The target is a four helix bundle protein from a Bacteroidota bacterium: MAKIENEFVKVFKKRTKKFAIETLKLCDELPYNQNSTRIISNQLGRSASSVAANYRAACVSRSDREFVSKVSISIEEGDESCFWLEVLDEGDFYADKGKIKSLLDEADQITRVISRSRQTMWKKLNLKP

The starting binder is a nanobody, numbered sequentially along its chain: EVQLVESGGGLVQAGGSLRLSCVASGIDLSTGILAWYRQPPGNERDWVATIFEDTTMYADSVKGRFTVSRDNAKNTLYLQMNSLEPEDTATYYCWDLDNEIWGQGTLVTVSS

Computed backbone of the complex, before any changes:
């Protein structure tokens, strides 16, 4: 990998980890006395953590195909994170709407960057017979 | 032919501001992953900022001081540099990930 792409990847790994941490902190603030918020806390916490973990795994892939496979998981988990954050917002399960909006914007941005990275790798694979 | 041409560099006092431009031809900047890099004298190129759609990312050393943006109508990438410091002295390059091409660079010198 070119040195330039390695530095971008390093910063982006930190960004996905920060997203996971901030999302887990939000999950810890959800009420424990409701089945709905317990479900959301569990699912959102898992999906947000999985975004970061699978992106990190993609960065140590041994092949371009393995990279595509791992980032595909990150993309799916990123979309799931968006879904659960939307559920929190639309269902009024969490009072701090600004924090939800911030994490939702972040989840969406992270997912779109990873999706474009996958598209770029797909283009590279199609150019090599 | 794909080309990237940077401009807007120059000599500026510490604390000052500059806006760099990168005009593209042969590619459409609206859909690309585009970046600014800089090469301090005698050093390797360092990543500065990236823009893709409405997503931006910044190196820690410039976050809060620099803003990357683009004007799709002019097919131009910008870097607004505020609160400049002597360590920002470098040749600044724009870069397009998909085509893996560089511009020729524009020199920014920040004097104390």
């Amino acid at each position: 990998m070119a040195k330039i792409e390695n530095e971008f990847v390093k910063v982006f790994k930190k960004r996905t980890k920060k997203f996971a941490i901030e999302t887990l902190k939000l999950c810890d603030e959800l009420p424990y006395n409701q089945n709905s918020t317990r479900i959301i806390s569990n699912q959102l916490g898992r999906s947000a953590s999985s975004v970061a973990a699978n992106y990190r795994a993609a960065c140590v892939s041994r092949s371009d195909r393995e990279f595509v496979s791992k980032v595909s998981i990150s993309i799916e988990e990123g979309d799931e994170s968006c879904f659960w954050l939307e559920v929190l917002d639309e269902g009024d399960f969490y009072a701090d709407k600004g924090k939800i909006k911030s994490l939702l914007d972040e989840a969406d941005q992270i997912t779109r960057v990873i999706s474009r990275s996958r598209q770029t790798m797909w283009k590279k694979l199609n150019l090599k017979p | 032919e794909v080309q990237l041409v940077e401009s807007g560099g120059g000599l500026v006092q510490a604390g000052g501001s500059l806006r760099l431009s990168c005009v593209a031809s042969g590619i459409d900047l609206s859909t690309g992953i585009l970046a600014w890099y800089r090469q301090p004298p005698g050093n390797e190129r360092d990543w500065v900022a990236t823009i893709f759609e409405d997503t931006t990312m910044y190196a820690d050393s410039v976050k809060g001081r620099f803003t990357v943006s683009r004007d799709n109508a002019k097919n131009t990438l910008y870097l607004q540099m505020n609160s400049l410091e002597p360590e920002d002295t470098a040749t600044y390059y724009c870069w397009d990930l998909d085509n893996e091409i560089w511009g020729q660079g524009t020199l920014v010198t920040v004097s104390s």

The site lies on the target's helices, spanning Glu7 to Arg15 and Asp105 to Lys123. Every structure and binding outcome here comes from computation rather than experiment. The starting design, which has no reliable pose, is the initial running best. All mutations are in the binder.

Trial 1. Does changing isoleucine 33 to aspartate in CDR1 and aspartate 54 to glycine in CDR2 make predicted binding less or more avid? Neither old residue has dependable contacts.

Result: About equally avid. The pose remains uncertain, and the starting design stays.

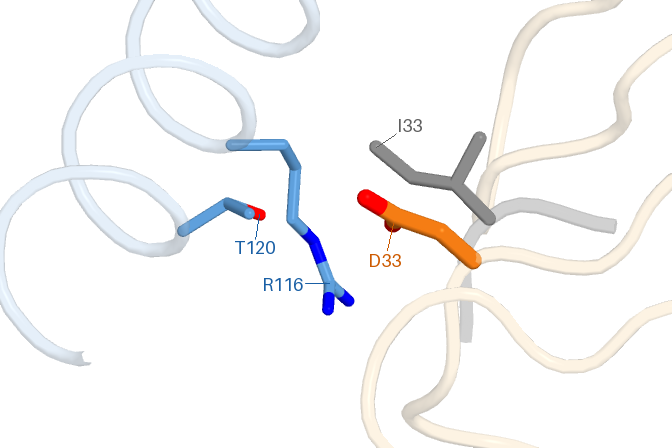
Isoleucine 33 to aspartate with target Arg116 and Thr120, showing the old side chain in gray, the new in orange and the target's residues in blue. These views use one predicted model apiece and draw its polar contacts as dashes; some don't hold up in repeat predictions, and the text doesn't count them.

Trial 2. Which way does predicted binding move with methionine 57 to phenylalanine? This CDR2 residue has no established contacts either.

Result: Downward. With still no trustworthy pose, there are no contacts to explain why.

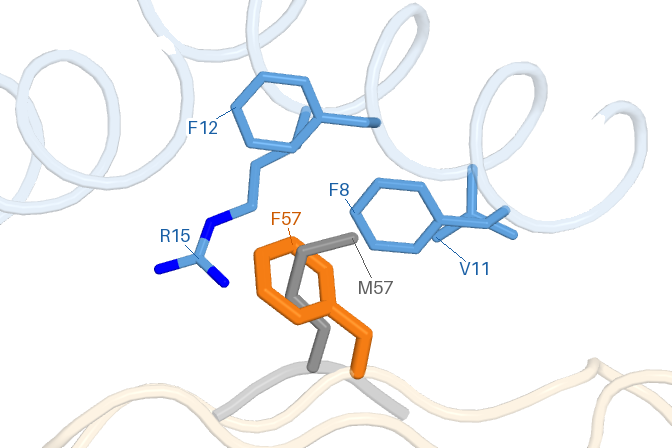
Methionine 57 to phenylalanine, with target Phe8, Val11, Phe12 and Arg15.

Trial 3. Does pairing aspartate 54 to arginine with methionine 57 to phenylalanine help or harm predicted binding? Both old residues lack a settled placement.

Result: It helps greatly, and this becomes the running best. Arg54 forms salt bridges with target Asp105 and Asp108 and packs against Gln109, though it lies near the like-charged Arg112. Phe57 nestles against target Phe8, Phe12, Arg15 and Val113. Since Phe57 alone did not help, replacing a negative charge with a positive one beside the target's aspartates probably anchors the pose.

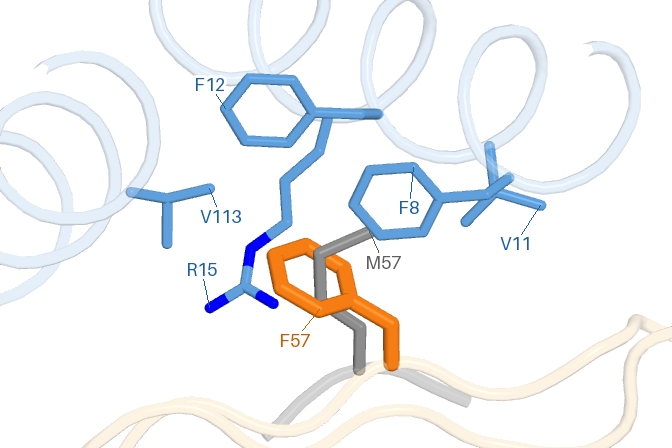
Methionine 57 to phenylalanine, with target Phe8, Phe12, Arg15 and Val113.

Trial 4. What is your verdict on arginine 54 to isoleucine, threonine 56 to leucine and phenylalanine 57 to glutamate together? Arg54 and Phe57 make the contacts just described, while Thr56's backbone hydrogen-bonds to target Arg15.

Result: A large predicted hindrance, with no dependable pose left. Losing the salt bridges and putting a charge into a hydrophobic patch are both plausible causes.

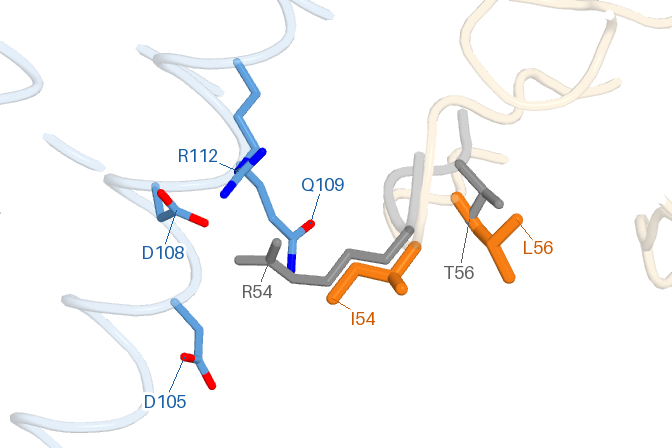
Arginine 54 to isoleucine and threonine 56 to leucine, with target Asp105, Asp108, Gln109 and Arg112.

Trial 5. Is threonine 31 to aspartate expected to increase affinity? This CDR1 threonine hydrogen-bonds through its backbone to target Arg116.

Result: Yes, an increase is expected, and the mutation is kept. The backbone bond persists, and binder Trp102 now rests against target Ile4. A negative charge may suit the arginine-rich surface, but Asp31 forms no salt bridge to confirm this.

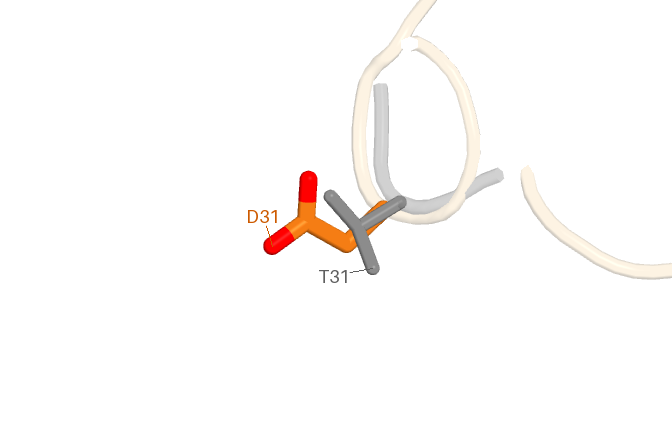
Threonine 31 to aspartate, with no target residue close enough to draw.

Trial 6. Does aspartate 98 to leucine hurt or help predicted binding? In CDR3, Asp98 makes a salt bridge with target Arg116 and a hydrogen bond with Thr120.

Result: It hurts badly, and the pose becomes unreliable. Leucine has a similar shape but can make neither polar interaction, which likely explains the drop.

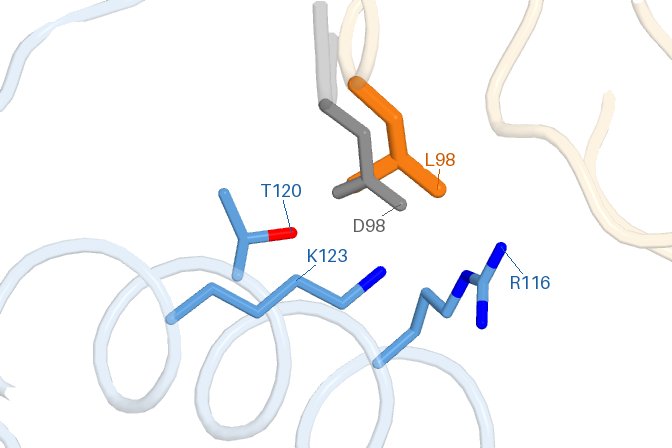
Aspartate 98 to leucine, with target Arg116, Thr120 and Lys123.

Trial 7. With threonine 55 to asparagine, is binding modelled as less or more avid? Thr55, in CDR2, hydrogen-bonds to target Gln109 and packs against it and Val113.

Result: Much less avid, with no settled pose. Asparagine is also polar, but its longer amide may not fit where the compact hydroxyl does.

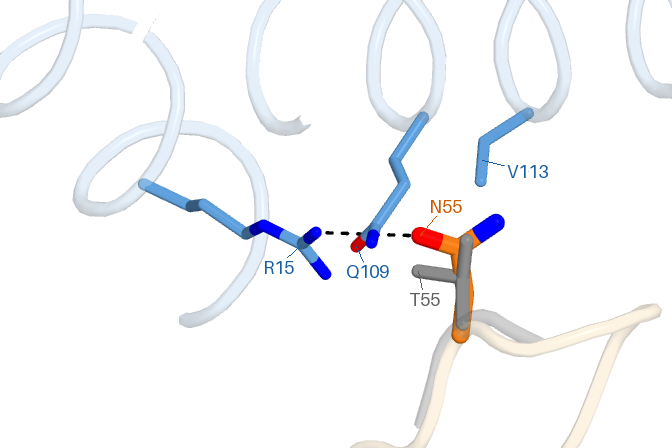
Threonine 55 to asparagine, with target Arg15, Gln109 and Val113.

Trial 8. In which direction does isoleucine 33 to methionine move predicted binding? Ile33 leans against target Arg116.

Result: Upward, giving a new running best. Met33 only grazes target Phe8, Val113 and Arg116. The Trp102 contact disappears, as does a salt bridge from binder Glu44 to target Lys3. A flexible side chain may settle more easily here, but the contacts do not explain the gain.

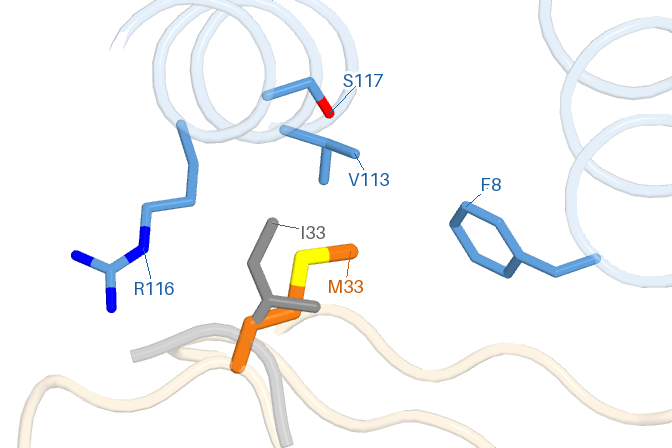
Isoleucine 33 to methionine, with target Phe8, Val113 and Arg116.

Trial 9. Do arginine 54 to asparagine, threonine 55 to serine and tyrosine 58 to alanine together help or harm predicted binding? Besides its salt bridges, Arg54 now hydrogen-bonds to the backbone of target Asp105. Thr55 contacts target Gln109 and Val113, and Tyr58 brushes Val11.

Result: They harm it greatly. Asn54 holds no lasting contact, whereas Ser55 keeps the Gln109 hydrogen bond and Ala58 still brushes Val11. Losing arginine is the likeliest cause, though this trial does not isolate it.

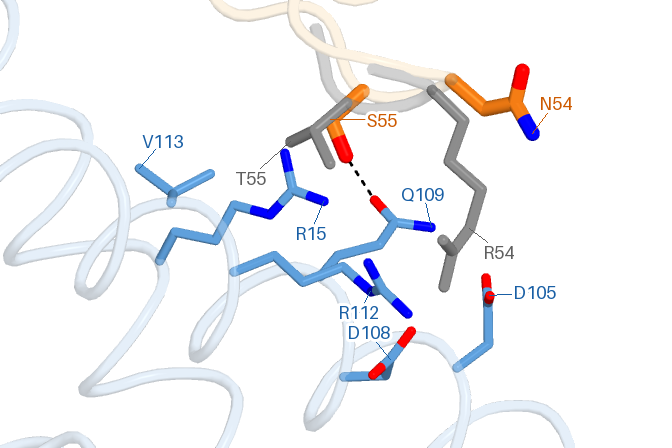
Arginine 54 to asparagine and threonine 55 to serine, with target Asp105, Asp108, Gln109 and Val113.

Trial 10. Would you judge threonine 50 to asparagine a help, a hindrance or neither? Thr50, in CDR2, sits against target Phe8.

Result: A large predicted hindrance. Asn50 still meets Phe8, but binder Arg54 loses its bond to the Asp105 backbone. The more polar amide may suit the aromatic ring poorly and shift the loop.

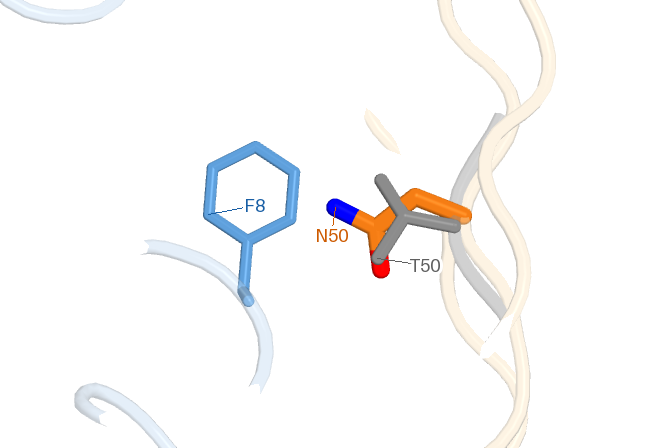
Threonine 50 to asparagine, with target Phe8.

Trial 11. Are aspartate 31 to leucine, glycine 32 to phenylalanine and leucine 97 to tyrosine together expected to raise affinity? At this point Asp31 and Gly32 only skim target Arg116, and Leu97, in CDR3, skims Thr120.

Result: No real change is expected, so the running best stays. Leu31's backbone hydrogen-bonds to Arg116, while Phe32 and Tyr97 make only slight contact with target Arg116 and Phe8, respectively. The added bulk seems to find little to grip.

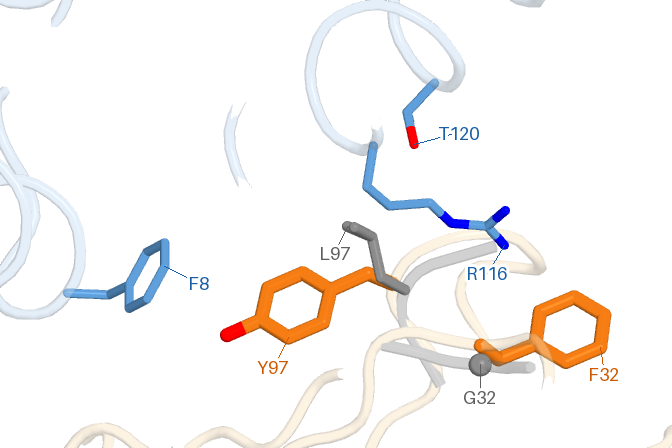
Leucine 97 to tyrosine and glycine 32 to phenylalanine, with target Phe8, Arg116 and Thr120.

Trial 12. Does arginine 54 to alanine hurt or help predicted binding? Arg54 engages target Asp105, Asp108 and Gln109.

Result: It hurts severely. Ala54 scarcely reaches Gln109, and binder Thr55 loses its packing against target Val113. This single mutation isolates the arginine's importance, which probably comes from both charge and reach.

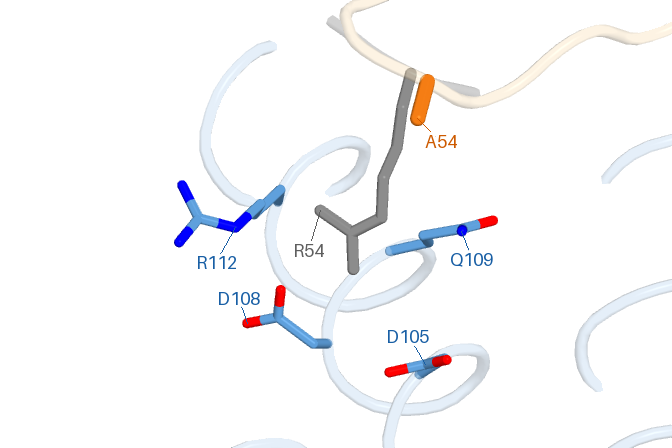
Arginine 54 to alanine, with target Asp105, Asp108, Gln109 and Arg112.

Trial 13. Do methionine 33 to aspartate and threonine 55 to aspartate make modelled binding less or more avid? Met33 lightly contacts target Phe8, Val113 and Arg116, and Thr55 engages Gln109 and Val113.

Result: Far less avid, and the pose is no longer dependable. Both mutations bring charge near hydrophobic target residues, so either could be responsible.

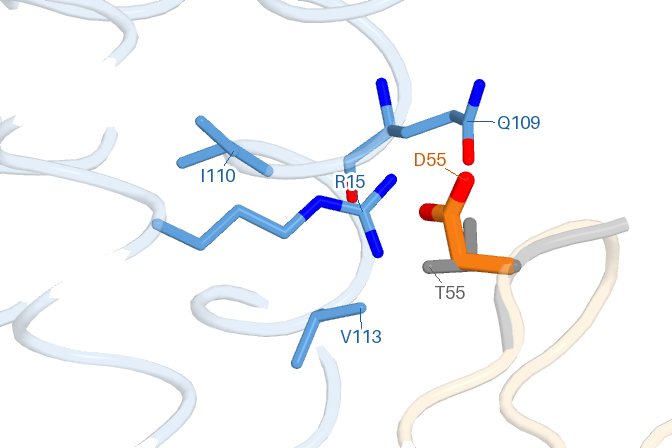
Threonine 55 to aspartate, laid onto the earlier design's pose, with target Arg15, Gln109 and Val113.

Trial 14. Where does predicted binding go with aspartate 98 to methionine? Asp98 pairs with target Arg116 and Thr120.

Result: Sharply downward. Met98 packs against target Gln119 and makes a backbone hydrogen bond to Lys123, while binder Thr55 slips off target Val113. As with leucine, a nonpolar side chain apparently cannot replace the carboxylate.

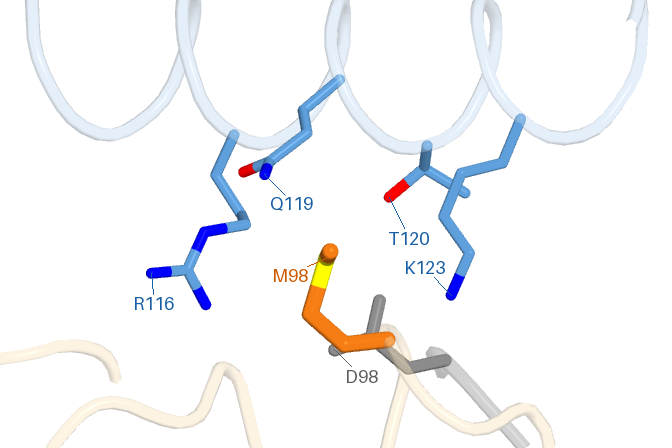
Aspartate 98 to methionine, with target Arg116, Gln119, Thr120 and Lys123.

Trial 15. Does phenylalanine 57 to tyrosine help or harm predicted binding? The ring lies among target Phe8, Phe12, Arg15 and Val113.

Result: It harms it greatly. Tyr57 gains a hydrogen bond to Arg15 and packing with target Val11, but leaves Val113. Binder Arg54 also loses its Asp108 salt bridge and its bond to the Asp105 backbone. Making room for the hydroxyl probably displaces the loop, costing more than the new bond returns.

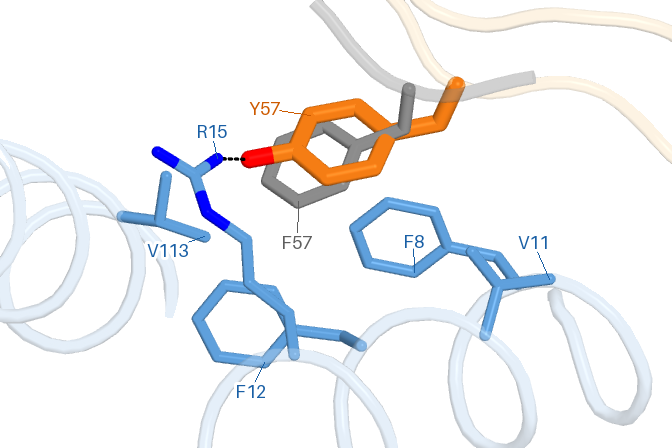
Phenylalanine 57 to tyrosine, with target Phe8, Val11, Phe12, Arg15 and Val113.

Trial 16. How would you judge arginine 54 to lysine, tyrosine 58 to leucine and alanine 59 to isoleucine together? Arg54 bridges target Asp105 and Asp108, while Tyr58 and Ala59 just graze Val11 and Glu7, respectively.

Result: A large predicted hindrance. Lys54 retains the Asp105 salt bridge and Gln109 packing, but loses Asp108 and the backbone bond. Leu58 and Ile59 remain marginal contacts. Arginine's broad guanidinium group likely spans partners that lysine's amine cannot, although the other mutations may contribute.

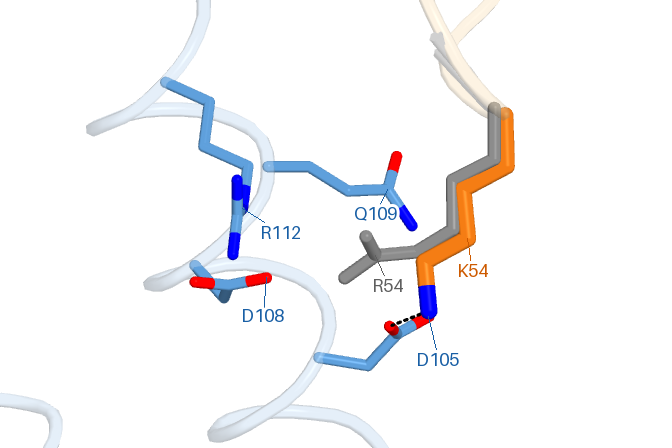
Arginine 54 to lysine, with target Asp105, Asp108, Gln109 and Arg112.

Trial 17. Are glycine 32 to serine, threonine 55 to serine and threonine 56 to leucine together expected to increase affinity? Gly32 skims target Arg116, Thr55 engages Gln109 and Val113, and Thr56's backbone bonds to Arg15.

Result: Yes, an increase is expected, and all three are kept. Ser32 still skims Arg116, Ser55 keeps the Gln109 hydrogen bond without threonine's packing, and Leu56 keeps the backbone bond. No new contact explains the gain, and no single mutation can be credited.

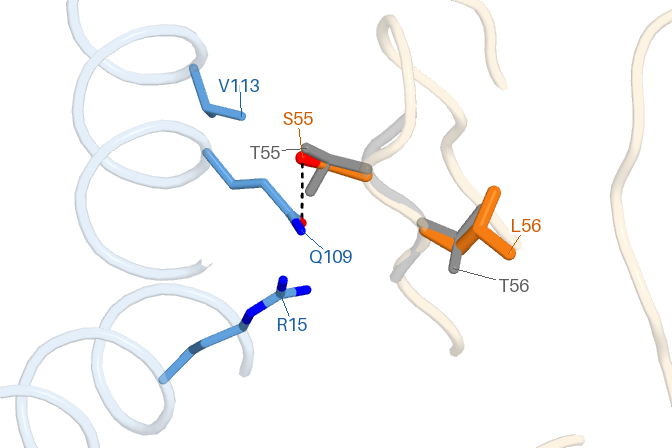
Threonine 55 to serine and threonine 56 to leucine, with target Arg15, Gln109 and Val113.

The overall best carries Asp31, Ser32, Met33, Arg54, Ser55, Leu56 and Phe57. It has a confidently modelled interface and is predicted to bind far better than the start: EVQLVESGGGLVQAGGSLRLSCVASGIDLSDSMLAWYRQPPGNERDWVATIFERSLFYADSVKGRFTVSRDNAKNTLYLQMNSLEPEDTATYYCWDLDNEIWGQGTLVTVSS

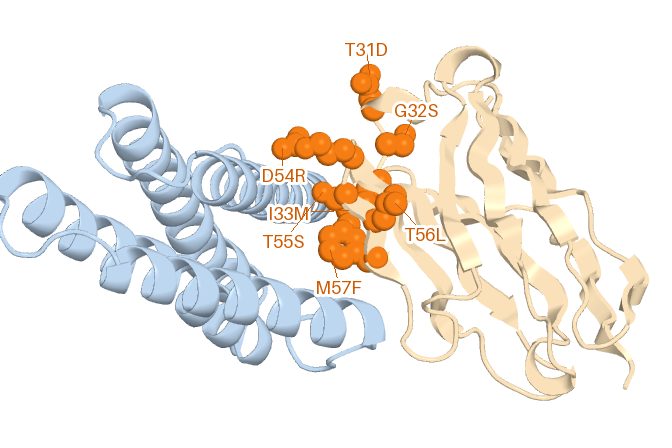
The final complex, with the target pale blue, the binder pale orange and side chains that differ from the start as orange spheres.

For this target, the predictions favor a hydrophobic contact flanked by charge pairs. Binder Phe57 packs against target Phe8, Phe12, Arg15 and Val113, with binder Met33, Trp47 and Thr50 also covering Phe8. Binder Phe52 lies against target Arg112, Val113 and Arg116. The charge pairs join binder Arg54 to target Asp105 and Asp108, binder Glu53 to target Arg112, and binder Asp98 to target Arg116, with a further hydrogen bond from Asp98 to Thr120.

Binder position 55 does best with a small hydroxyl side chain facing target Gln109. Positions 31 and 56 bond through their backbones and appear more tolerant. The predictions argue against replacing Arg54, putting a nonpolar residue at 98, using asparagine at 50 or 55, or adding a hydroxyl or charge to position 57.